Nanobody mutants against a DUF541 domain-containing protein

Target, a DUF541 domain-containing protein: MERDTEFAVSREGTTLVTLHEGSDTTARDEATAELTETLERLTDEGTIADWTVDGAEVYEHPAGPFDPYTITVGFAVTVTVTADDADRAVEIGANAIDDALERAEVESISYTTSPAASAS

Starting nanobody, numbered sequentially along the chain: QVQLQESGGGLVQPGSSLRLSCAASGFTFSDYRMHWVRQAPGKGPEWVSSIRGRNGRANYATSVKGRFSISRDNPSKTLYLQMNSLRPEDSAVYYCARTASKSPFQINGGLGYRGQGTQVTVSS

All structures and effects on binding were computational predictions, and none was measured.

1. Pro104Arg with Gln106His, in the binder's CDR3, likely diminished binding according to the model, so the starting design remained the baseline. Both original residues had hydrogen-bonded through their backbones to target Thr18, while Pro104 lay against target Glu34 and Gln106 bonded to target Glu107. The mutant could not be placed reliably, leaving the cause unclear.

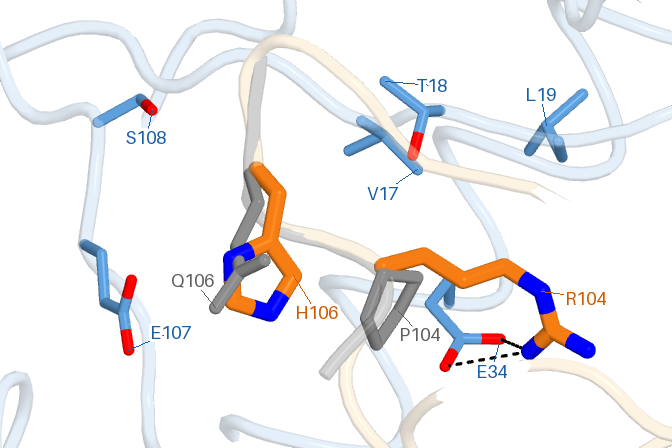
Pro104Arg and Gln106His near target Thr18, Glu34 and Glu107, with old side chains gray, new ones orange and target residues blue. The close-ups each come from a single predicted structure, whose polar contacts are dashed; the text follows the consensus of the predictions, so the two can differ.

2. Gly109Leu in CDR3 had a roughly neutral influence on predicted binding and was not kept. Glycine had grazed target Thr18, and leucine only brushed target Asp67 and Pro68, probably burying too little surface to matter. New salt bridges from binder Arg33 to target Glu21 and Glu30 brought no net benefit.

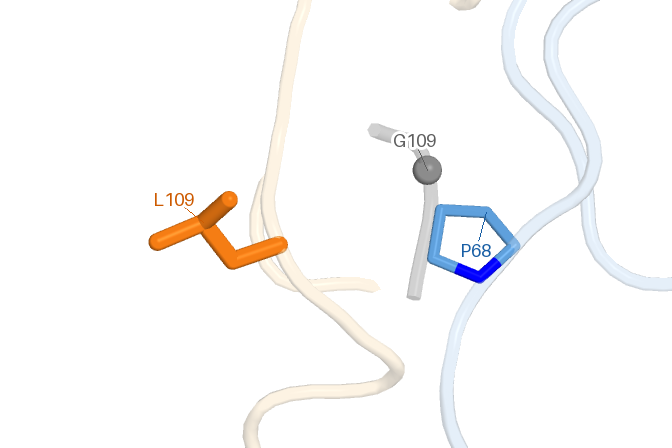
Gly109Leu near target Pro68, with the old binder laid onto the new pose.

3. After Pro104Asn and Ile107Tyr in CDR3, the modelled interface was plausibly more stable, and this mutant became the baseline. Asn104 preserved the backbone bond to target Thr18. Ile107 had rested against target Leu16 and Ser108, whereas the larger, hydroxyl-bearing tyrosine spanned target Leu16, Tyr59 and Thr70 and hydrogen-bonded to Glu60. The binder's framework also gained contact with target Pro65. Either mutation could have contributed.

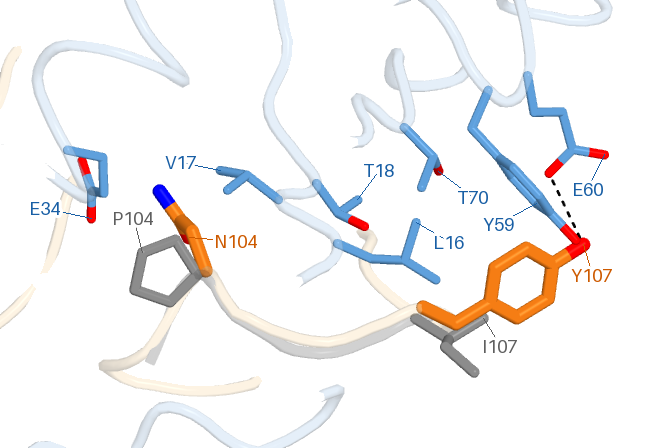
Ile107Tyr and Pro104Asn with target Leu16, Thr18, Tyr59, Glu60 and Thr70.

4. Versus the baseline, Arg33Lys in CDR1 with Arg52Glu in CDR2 was predicted to bind far worse and was dropped. Arg33 had formed a salt bridge with target Glu34, and Arg52 with the target's helical Glu30, Glu34 and Glu37. No dependable complex emerged. A carboxylate facing these glutamates was probably repelled, although the lysine's share was unknown.

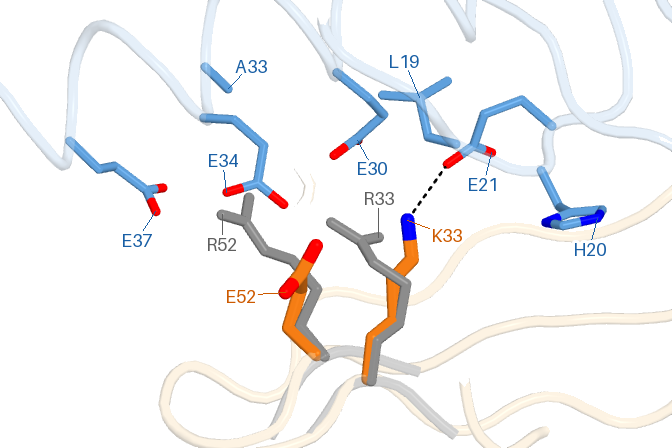
Arg52Glu and Arg33Lys with target Glu30, Glu34 and Glu37.

5. The model indicated that Phe105Thr with Gln106Tyr in CDR3 greatly weakened the interface, and the baseline stood. Phe105 had nestled among target Thr15, Val17, Glu34, Leu35, Thr38, Glu105 and Val106, while the Gln106 backbone bonded to target Leu16 and Thr18. The mutant's placement was uncertain, but a small, polar threonine seemed unlikely to fill the ring's pocket.

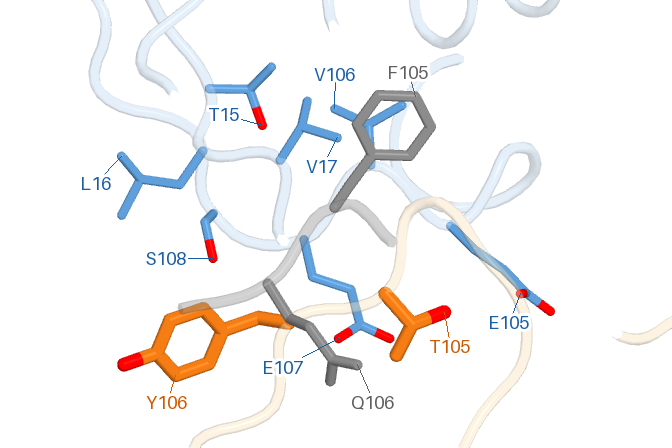
Phe105Thr and Gln106Tyr laid onto the earlier pose, near target Thr15, Leu16, Val17 and Val106.

6. For Arg33His in CDR1 with Arg54His in CDR2, the computed result was a loss of binding, and neither was kept. Replacing Arg54 should have eased repulsion from target Arg41, but a short, mostly neutral histidine would hardly sustain the Arg33 salt bridge to target Glu34. Without a trustworthy pose, that trade-off remained an inference.

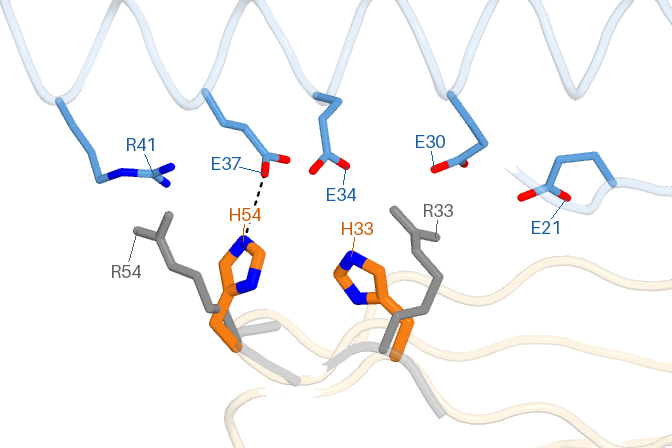
Arg33His and Arg54His with target Glu34, Glu37 and Arg41.

7. Leu111Ser in CDR3 likely diminished binding sharply, by the model's account, and was rejected. Leucine had lain against the rings of target His20 and Phe66, and the serine mutant found no convincing binding position. This single mutation suggested that nonpolar bulk mattered here.

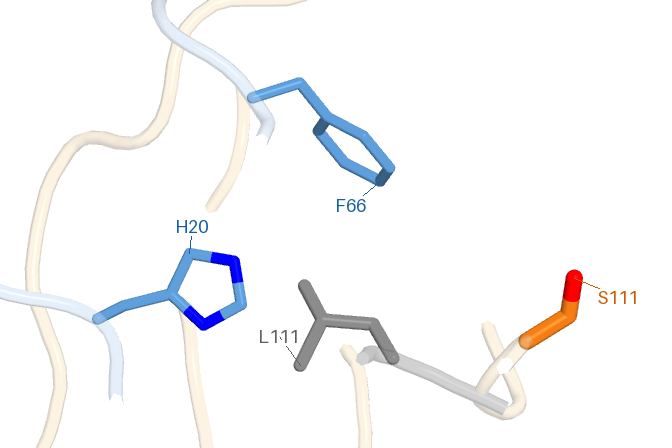
Leu111Ser laid onto the earlier pose, beside target His20 and Phe66.

8. Gln106Gly in CDR3 favored predicted binding and entered the baseline. The backbone bonds to target Leu16 and Thr18 survived, so they did not need the side chain. Binder Phe105 and Asn108 gained contact with target Glu107, and binder Arg54 no longer sat close to target Arg41. Glycine may have let the loop settle more comfortably along the target strand.

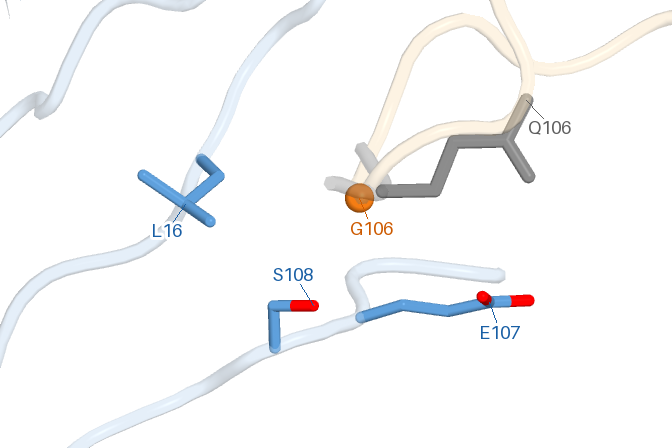
Gln106Gly with target Leu16, Glu107 and Ser108.

9. With Asn104Arg and Phe105Leu, the modelled interface was plausibly much less stable, and both were discarded. Asn104 had contacted target Thr18 and Glu34, and Phe105 had filled the pocket around target Val17 and Leu35. No reliable arrangement was found. Leucine may have lacked the ring's breadth, or arginine may have disturbed the loop.

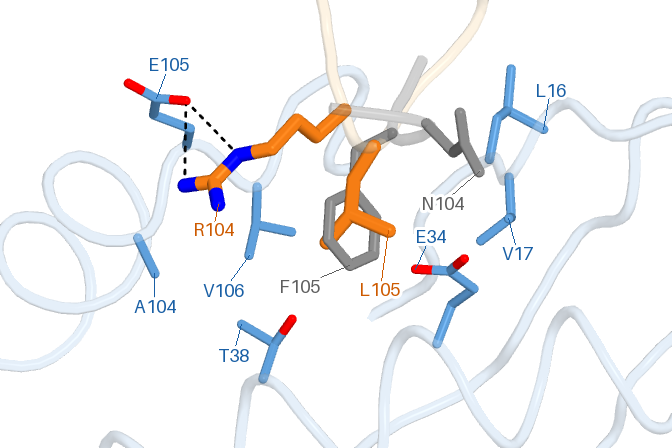
Phe105Leu and Asn104Arg with target Val17, Glu34, Thr38 and Val106.

10. Tyr107Phe with Leu111Arg was expected to bind far worse than the baseline, which stayed. Phenylalanine retained tyrosine's contacts with target Leu16 and Thr70. Arg111 still met target Phe66 and added a salt bridge to Asp67, but both it and binder Trp47 lost target His20. The new charge pair apparently could not offset the disturbed packing, though the missing hydroxyl may also have counted.

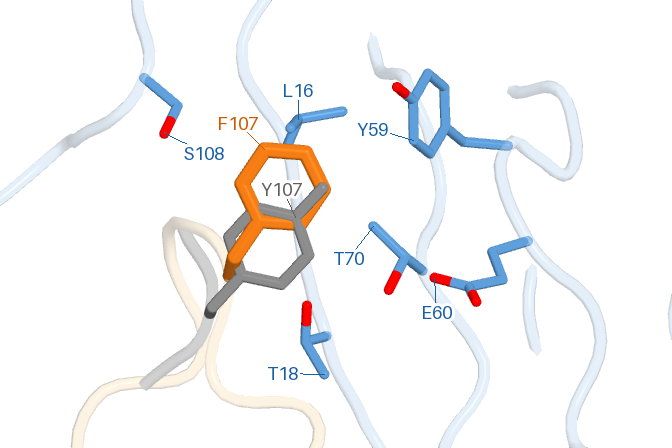
Tyr107Phe with target Leu16, Tyr59 and Thr70.

11. In the model, Arg57Lys in CDR2 with Leu111Lys weakened the interface severely and was set aside. Lys57 kept the salt bridge to target Glu30 but lost arginine's packing there. Lys111 made no lasting contact, giving up target His20 and Phe66. Given mutant 7, losing leucine seemed the likelier cause.

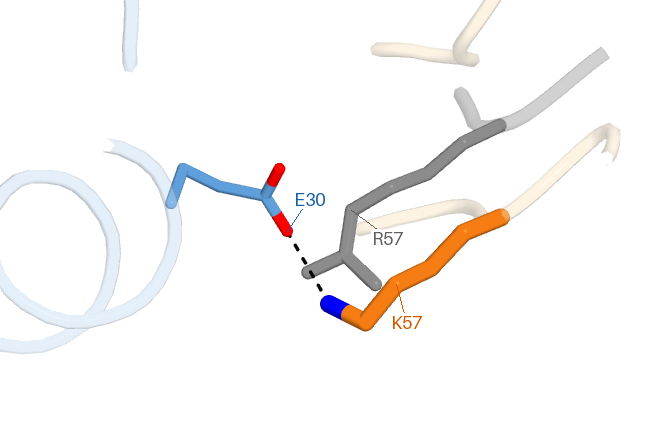
Arg57Lys beside target Glu30.

12. Tyr107Ile gave a loss in computed binding, so tyrosine stayed. Its ring had covered target Leu16 and Thr70, whereas isoleucine only skimmed target Thr18, and binder His35 lost contact with target His20. The shorter, branched side chain probably lacked reach, suggesting that tyrosine had contributed to the gain in mutant 3.

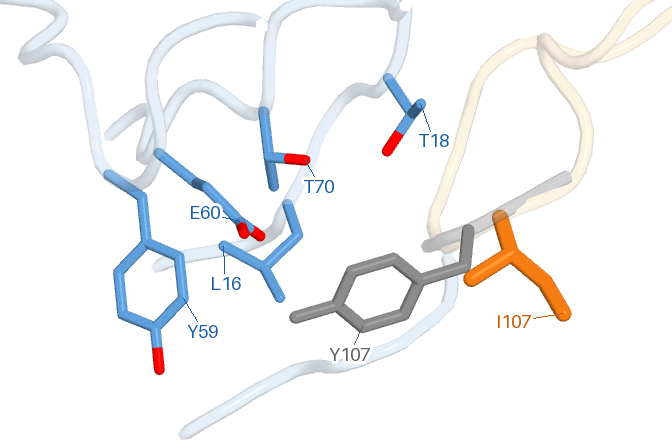
Tyr107Ile with target Leu16, Thr18 and Thr70.

13. Ser103Gln with Tyr107Arg, both in CDR3, likely had little effect on binding in the model and was not adopted. Gln103 exchanged serine's hydrogen bond to the target Glu105 backbone for glancing contacts. Arg107 traded aromatic packing for a salt bridge to target Glu60. The mutations may have offset each other, or each may have been neutral.

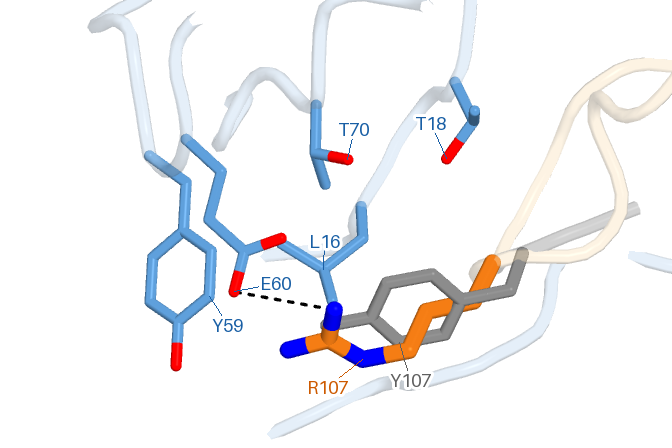
Tyr107Arg with target Leu16, Glu60 and Thr70.

14. Arg52Lys with Tyr107Arg strongly favored predicted binding, and both joined the baseline. Arg107 again paired with target Glu60, while Lys52 kept target Glu34 and Glu37 but released Glu30. Binder Asn55 and Arg57 gained bonds to target Glu37, and binder Tyr60 made a backbone bond with target Gly22. The smaller cation may have let CDR2 seat better, but mutant 13 also differed at position 103, so lysine's effect was not isolated.

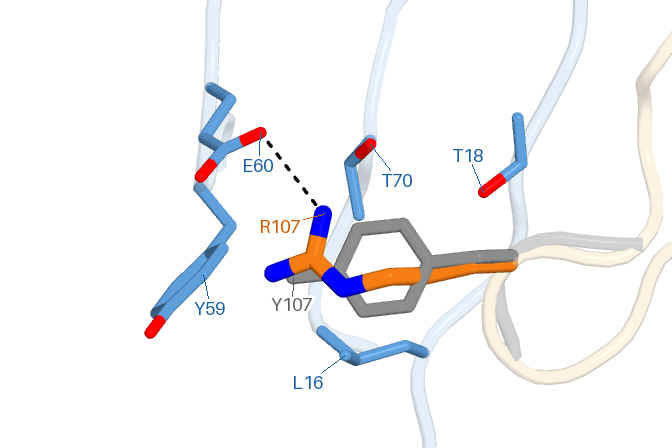
Tyr107Arg with target Thr18, Tyr59 and Glu60.

15. After Asn104Arg and Gly109Ser, the predicted interface was far less stable, and the baseline held. Arg104 kept the backbone pairing with target Thr18 and gained a salt bridge to target Glu34, but lost asparagine's side-chain bond to the Thr18 backbone. Ser109 lacked even glycine's light touch on target Thr18 and His20. Binder Arg33, Asn55 and Tyr60 also lost bonds, hinting at a wider shift.

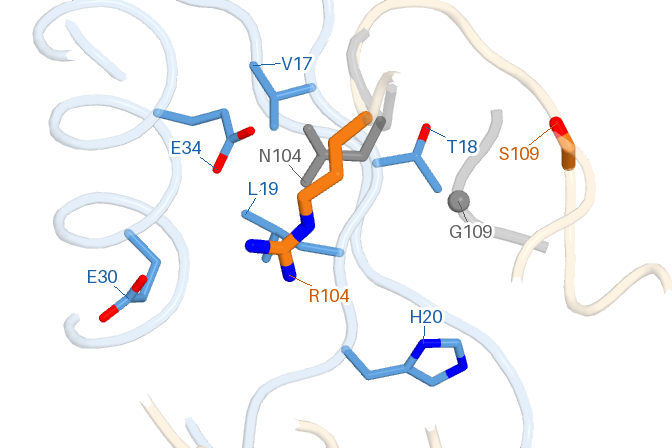
Asn104Arg and Gly109Ser with target Thr18, Leu19, His20 and Glu34.

16. Against the baseline, Phe105Ser with Gly106Ser was modelled as binding far worse and was dropped. Phe105 had occupied its largely nonpolar pocket, and Gly106 had bonded to target Leu16 and Thr18. The mutant's pose was unresolved, but serine presumably left the pocket unfilled, and losing glycine may have restricted the backbone.

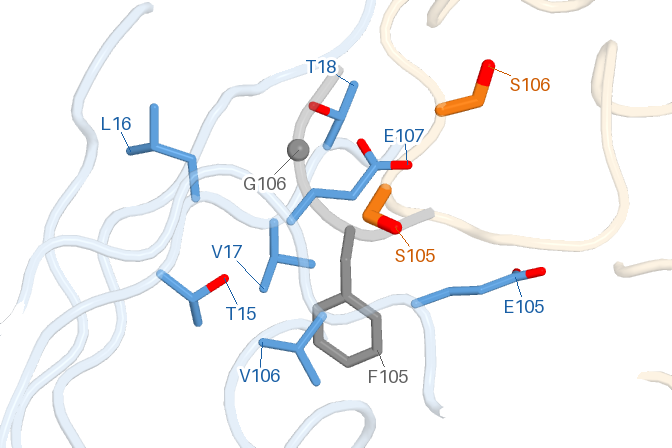
Phe105Ser and Gly106Ser with target Leu16, Val17, Thr18 and Val106.

17. The model found that Lys52Arg with Asn104Pro weakened the interface greatly, and neither reversion was kept. Arg52 regained target Glu30. Pro104 retained the backbone pairing with target Thr18 but had no side-chain amide to bond with. Binder Tyr60 and Thr62 lost their bonds to target Gly22, and binder Arg54 again approached target Arg41. Either mutation could have caused this apparently poorer seating.

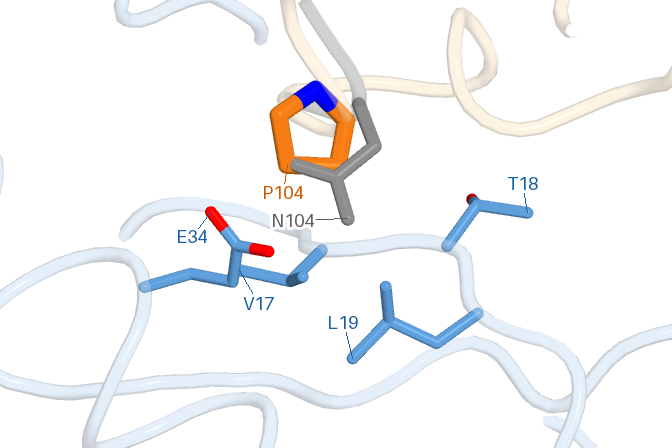
Asn104Pro with target Val17, Thr18 and Glu34.

The best design overall was mutant 14, carrying Arg52Lys, Pro104Asn, Gln106Gly and Ile107Arg relative to the start. It was predicted to bind far better than the starting nanobody, with a confidently modelled interface.

Final sequence: QVQLQESGGGLVQPGSSLRLSCAASGFTFSDYRMHWVRQAPGKGPEWVSSIKGRNGRANYATSVKGRFSISRDNPSKTLYLQMNSLRPEDSAVYYCARTASKSNFGRNGGLGYRGQGTQVTVSS

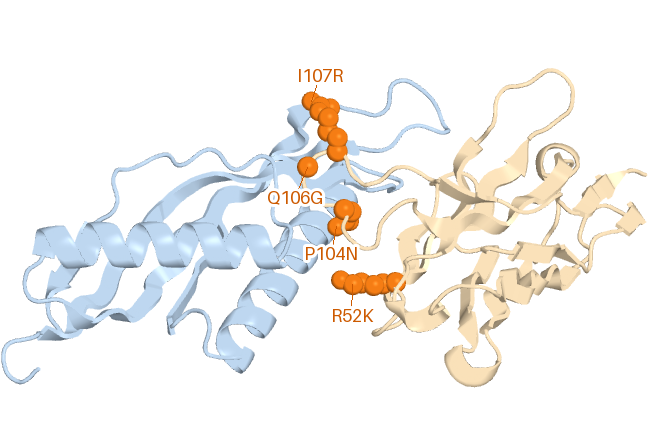
The final complex, with the target pale blue, the binder pale orange and side chains differing from the start as orange spheres.

The predictions favored a CDR3 whose backbone bonded along the target strand from Leu16 to Thr18, with binder Phe105 in the pocket around target Val17, Leu35 and Val106. Glycine was preferred to glutamine at binder position 106. Asparagine appeared to suit 104, although that position never changed alone. At 107, tyrosine outperformed isoleucine, and the best design used arginine to reach target Glu60.

They also favored positive charges at binder positions 33, 52 and 57, facing target Glu30, Glu34 and Glu37, with lysine at 52 in the best combination. Target Phe66 was met by the binder's nonpolar Leu111, Val37 and Pro45, while binder Trp47 covered target His20 and Glu21.

The predictions disfavored polar or charged replacements for binder Leu111. Every mutant that replaced Phe105 or Arg33, or introduced Glu52 or Arg104, also lost ground, though always alongside a second mutation. An added salt bridge did not ensure better predicted binding, especially when packing or backbone hydrogen bonds were lost with it.